# Shaping a minibinder against Gordonia isopentenyl-diphosphate Delta-isomerase

How does a small protein grip a surface where greasy side chains lie among charged ones, many of them on loops? Covering nonpolar atoms is generally favorable, but taking water away from a charge has a cost. A site on isopentenyl-diphosphate Delta-isomerase from Gordonia poses this problem to a 67-residue minibinder. The structures and all effects on binding are a prediction model's presumably reasonable guesses, not measurements.

The target sequence: MTNDSVVLADADGRPCGTADREGVHGFDTPLHFAFSCHLVVDGRILMTRRALSKRSWPGVWTNSFCGHPRPGEDVVDAVHRYARRELGIEVADVRCILPDFRYRAVDASGIVENEICPVFVARPLGEPRPAPDEVAEHVWAEVDDVWSLVARTPWAVSPWFVEQVRQLPAPDHGSVYDTHPVMSRASNS

The starting binder: GKKKRVVVTVTVTEDEDGEEELEVETDEDDLSEADRRKIEKTAKRLKEVMMIPPDGAKELTFEIFLN

Predicted complex (target, then binder):
Amino acid sequence: MTNDSVVLADADGRPCGTADREGVHGFDTPLHFAFSCHLVVDGRILMTRRALSKRSWPGVWTNSFCGHPRPGEDVVDAVHRYARRELGIEVADVRCILPDFRYRAVDASGIVENEICPVFVARPLGEPRPAPDEVAEHVWAEVDDVWSLVARTPWAVSPWFVEQVRQLPAPDHGSVYDTHPVMSRASNS
Amino acid sequence: GKKKRVVVTVTVTEDEDGEEELEVETDEDDLSEADRRKIEKTAKRLKEVMMIPPDGAKELTFEIFLN
């Protein structure tokens, strides 16, 4: 079995090496690549509570799922891989909605996240069956309630989810969560 | 202000010197030069993780919110 690795980034945001995924997070975490994904159906976003066994932000409510592309792995392929691993589902219509998202945060125990972390939206193809070692609870939250929660009670969720929501436009007509009706597929035969 | 949602489609090719060049299409025709440079910088960063070869065959797409 090969060890799971993440891709390290230099100050300019370019890949500059690899590190073991299980050991990359600590009190001085190097900048590395990740992704975050929002699963959306009918005006609701899947929120998850991180398993209590997670090393960082255990038990904290957050977006649907996150992950780390492996060296040489297309990040969209990583989105599909983590949807299967963490939520037991396939996803469709994966779109990058915050291509420049990057954050650094320190949790209550001093563990640091430090990530170049493009944010995707996707549509679930089935009912989530979360892995217990990754997800303690999940809920389909109304998108309007999520924006209200970030505006009124941001401490209730992870700092990256707060910042992701703050960088997205309000959920009205033309929301990023709406399927884009015109962006044509180049070929469909 | 409100932010403008721009859908960006990018292909990558090589020029005569073997350097990668981005060909950018957007759903917005009146982008400022500063916004176009931001889009190109974003595209360069993303191609490192979206595995887009410089043969012009694969498209990278993303959305960006501009002032």

Each variant makes one swap in the best binder so far, the incumbent, and is compared with it.

## R45K

Can lysine stand in for arginine in the binder's helix? The swap is predicted to be very harmful. R45 forms a salt bridge with the target's D100, whereas the lysine variant cannot be placed reliably on the target. Since the charge is unchanged, arginine's reach or its broad hydrogen-bonding tip probably matters.

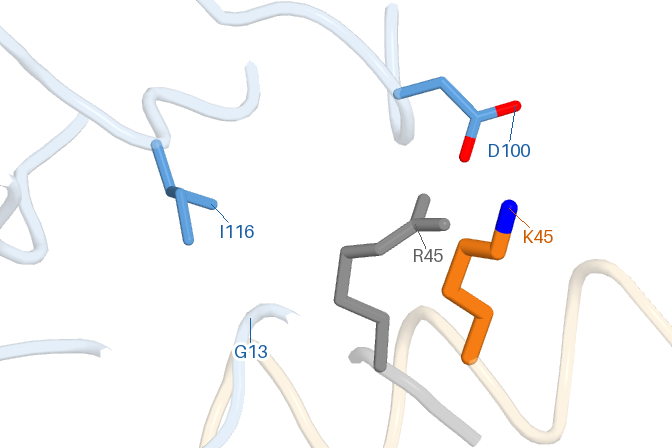
R45K is shown with the old side chain in gray, the new one in orange, and target residues G13, D100 and I116 in blue. Only one of the repeated predictions is pictured each time, with dashes for its possible hydrogen bonds; the text counts only contacts that most of the models share.

## F65M

What happens when methionine replaces this phenylalanine on the binder's third strand? Computed binding goes down. F65 rests against the target's P169 and V176, while methionine keeps only P169, and binder V7 also leaves target M183. A flexible chain seems to cover this patch less well than a flat ring.

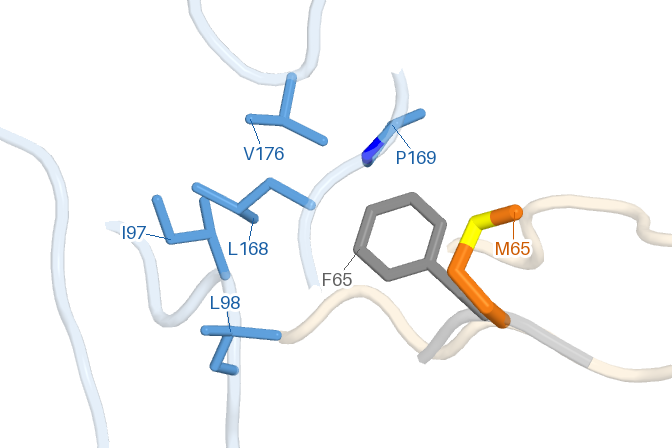
F65M is shown beside target residues I97, L98, L168, P169 and V176.

## E63Q

What does neutralizing a glutamate on the same strand do? Predicted affinity falls. E63 makes a salt bridge with the target's R95, a backbone hydrogen bond with C96 and a contact with I97. With glutamine, the binder's placement becomes uncertain. The side chains have nearly the same shape, which points to the missing charge.

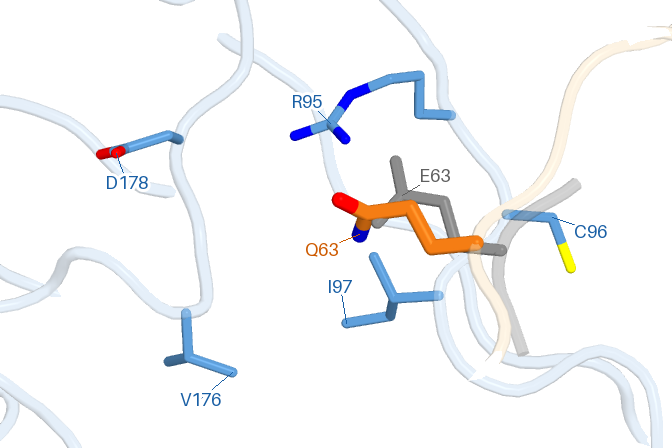
E63Q appears with target residues including R95, C96 and I97.

## V49Y

How does tyrosine fare at the end of the binder's helix? This variant is predicted to bind more weakly. V49 lies against the target's F33 and V75, and its backbone hydrogen-bonds to that of V75. Tyrosine yields no trustworthy arrangement, so there are no new contacts to inspect. Its hydroxyl may be costly to bury among these nonpolar neighbors.

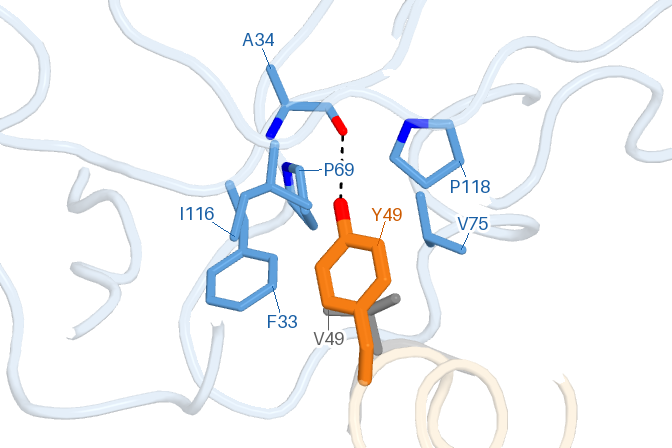
V49Y is drawn among target residues including F33, V75, I116 and P118.

## V49F

And phenylalanine in the same place? Predicted affinity rises, and V49F joins the incumbent. The ring keeps valine's contacts with the target's F33 and V75 and extends to I116 and P118, with the backbone hydrogen bond intact. Elsewhere, binder E48 meets target F33, binder K58 settles against target D74, and binder T61 gains a backbone hydrogen bond to target C96. Taken with the tyrosine result, this suggests room for a larger side chain, provided it is nonpolar.

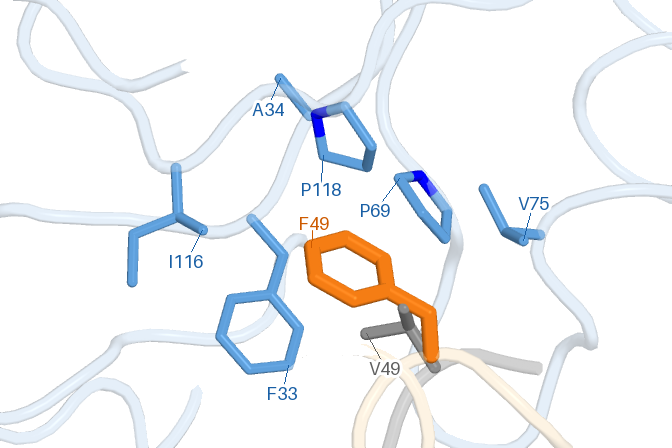
V49F is shown with target residues including F33, V75, I116 and P118.

## F65L

Can leucine do the job of the ring at binder position 65, on the third strand? Computed binding drops sharply. Where phenylalanine lies against the target's P169 and V176, leucine only grazes Q167 and P169. Leucine and methionine are both hydrophobic and both lose V176, so the ring's size and shape probably count here.

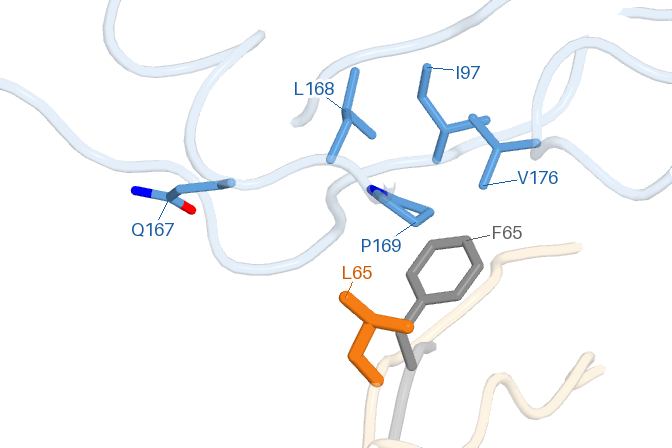
F65L appears near target residues including Q167, P169 and V176.

## T42Y

What if a threonine in the binder's helix becomes tyrosine? The swap is predicted to be severely damaging. T42 sits against the target's P99 and D100 and hydrogen-bonds to D100, while the variant finds no dependable position. Tyrosine also has a hydroxyl, but carries it at the far end of a ring that may be too bulky for this spot.

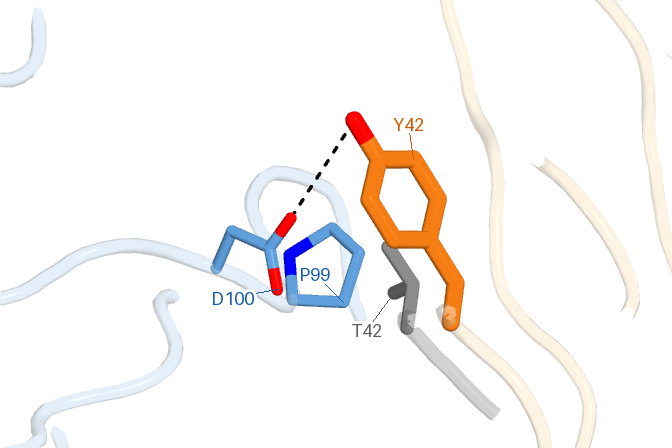
T42Y is drawn next to target residues P99 and D100.

## M51G

What follows from removing a side chain in the loop after the binder's helix? The swap is predicted to be harmless, but with no clear gain the incumbent stays. M51 lies along the target's G72, E73 and D74. Glycine gives up that packing and keeps the backbone hydrogen bond to D74, which suggests that the side chain adds little. Binder K58 also loses its packing and salt bridge with target D74, and the contacts do not explain why this costs so little.

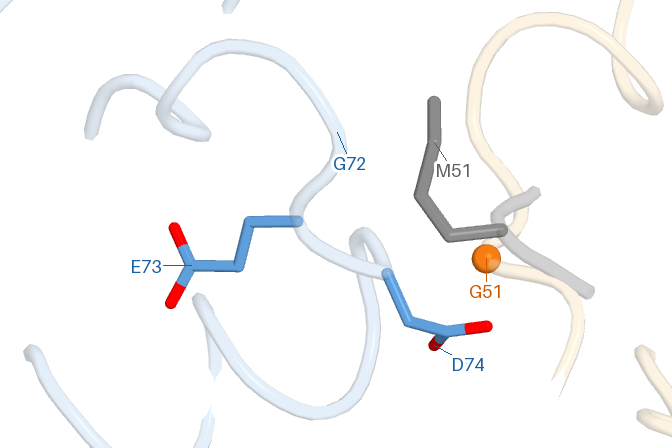
M51G is shown alongside target residues G72, E73 and D74.

## M50F

How does phenylalanine do at the neighboring loop position? Computed binding goes up greatly, and M50F is carried forward with V49F. In the outgoing incumbent, M50 merely brushes the target's D74, whereas phenylalanine presses on V75 and V76. A rigid ring covering these valines plausibly buries more nonpolar surface. The predicted gain comes even though binder K58 loses its packing on target D74 and binder T61 its hydrogen bond to target C96.

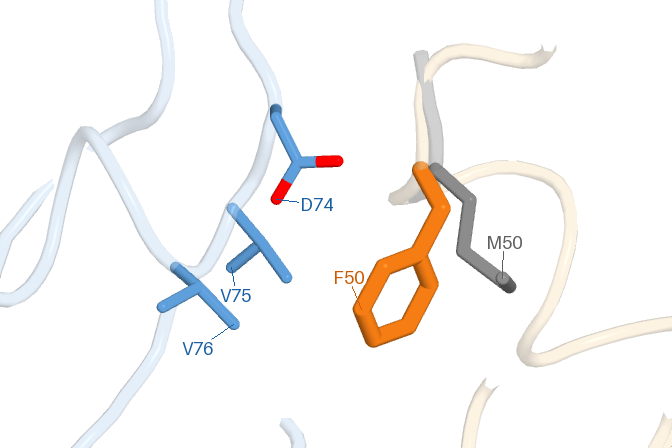
M50F appears with target residues D74, V75 and V76.

## K58Q

What happens when a lysine on the binder's third strand becomes glutamine? Predicted affinity falls steeply. K58 forms a salt bridge with the target's D74, and glutamine makes no lasting contact with the target. Binder F50 picks up target F120, but binder L46 leaves target C96, binder E48 leaves target F33, and binder M51 loses its hydrogen bond to D74. The charge pair may help hold this incumbent in position.

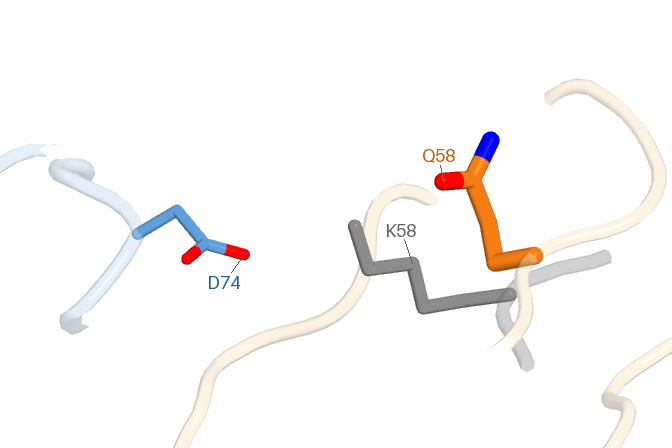
K58Q is shown with target residue D74.

## K58N

What about asparagine at that strand position? This variant is predicted to bind far more weakly than the incumbent. The salt bridge to target D74 disappears, and asparagine finds no stable partner. Although binder V7 gains target M183, binder L46 leaves target P118, binder E48 leaves target F33, and binder F49 loses its backbone bond to target V75. Both neutral amides thus point to a role for the positive charge.

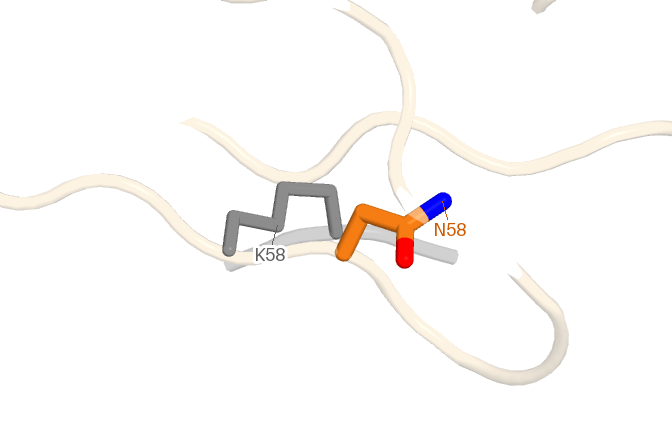
K58N is shown with the old binder laid onto the new pose and no target residue near enough to draw.

## F50W

How does tryptophan compare with phenylalanine in the binder's loop? It is predicted to be very damaging. Tryptophan keeps the target's V75 and trades V76 for C96 and F120. Meanwhile binder L46 loses target C96, binder E48 loses target F33, and the backbone bond from binder F49 to target V75 breaks. The larger ring seems to make its contacts at the expense of the helix.

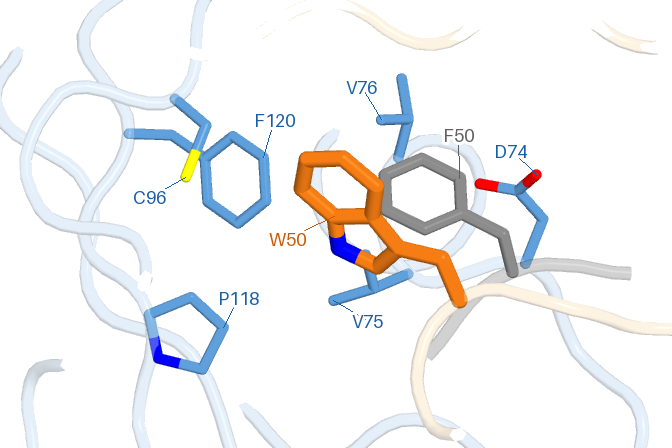
F50W is drawn among target residues including V75, V76, C96 and F120.

## K38E

What does reversing a charge earlier in the binder's helix do? Computed binding goes down a long way. K38 makes only glancing contact with the target's D100, yet the glutamate variant has no reliable placement. Repulsion from D100 is a plausible cause, since charges act beyond touching distance, though an effect on the binder's own helix is also possible.

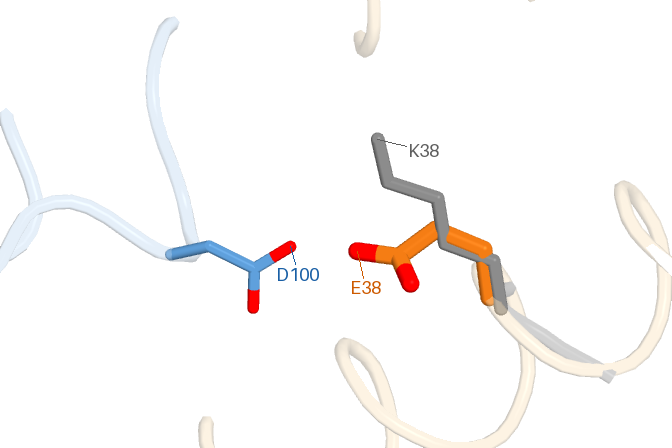
K38E is shown near target D100, with the variant laid onto the earlier design's pose.

## E48M

Does methionine suit the place of a glutamate near the end of the binder's helix? The swap is predicted to be harmful. E48 rests on the target's P15 and F33, and methionine keeps both while adding R14, so packing does not explain the result. Glutamate may offer a longer-range attraction to R14, or simply suit a watery edge better.

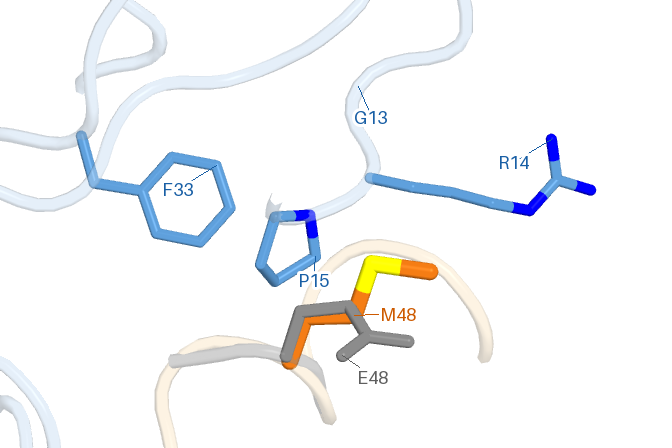
E48M appears beside target residues G13, R14, P15 and F33.

## F49M

Can methionine replace the ring at the end of the binder's helix? It is predicted to be tolerated, with computed binding about level, so the incumbent keeps F49. Methionine retains the target's F33, V75 and P118 and the backbone hydrogen bond, but misses I116. Nearby, binder F50 gains target F120 and binder E48 loses target F33. Nonpolar bulk appears to matter more here than aromaticity.

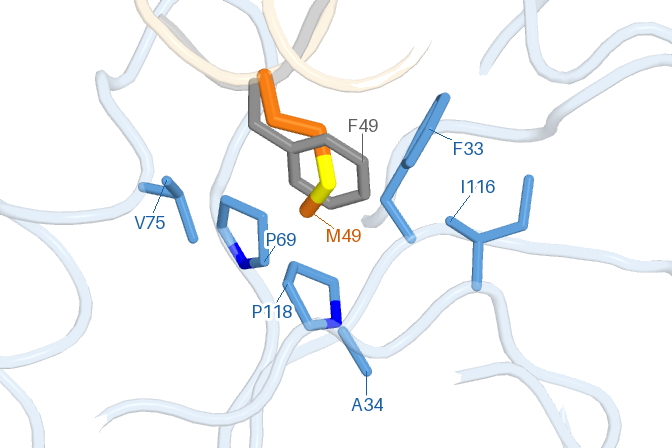
F49M is shown with target residues including F33, V75, I116 and P118.

## The resulting design

The best design carries V49F and M50F. It is predicted to bind far more tightly than the starting binder, and its interface is modelled with confidence.

Its sequence: GKKKRVVVTVTVTEDEDGEEELEVETDEDDLSEADRRKIEKTAKRLKEFFMIPPDGAKELTFEIFLN

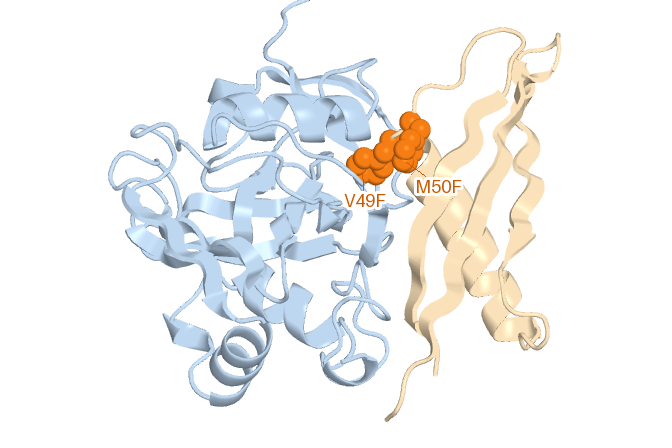
The whole final complex shows the target in pale blue and the binder in pale orange, with the side chains from V49F and M50F as orange spheres.

## What does this target want from a binder?

The predictions favor nonpolar bulk where the binder's helix runs into a loop. Phenylalanine or methionine at binder position 49 covers the target's F33, V75 and P118, and phenylalanine at 50 covers its V75 and V76. At binder position 65, they prefer phenylalanine against target P169 and V176. Binder L46 and F62 also lie on target C96 and P99, though neither is varied, while the side chain at binder position 51 seems dispensable.

Around this packing, the predictions favor matched polar partners: binder R45 and the small hydroxyl-bearing T42 at target D100, binder K58 at target D74, and binder E63 at target R95. They also prefer the binder's E48 to methionine.

In the binder, they disfavor tyrosine at 42 or 49, tryptophan at 50, leucine or methionine at 65, neutral amides at 58 or 63, glutamate at 38, and even lysine at 45.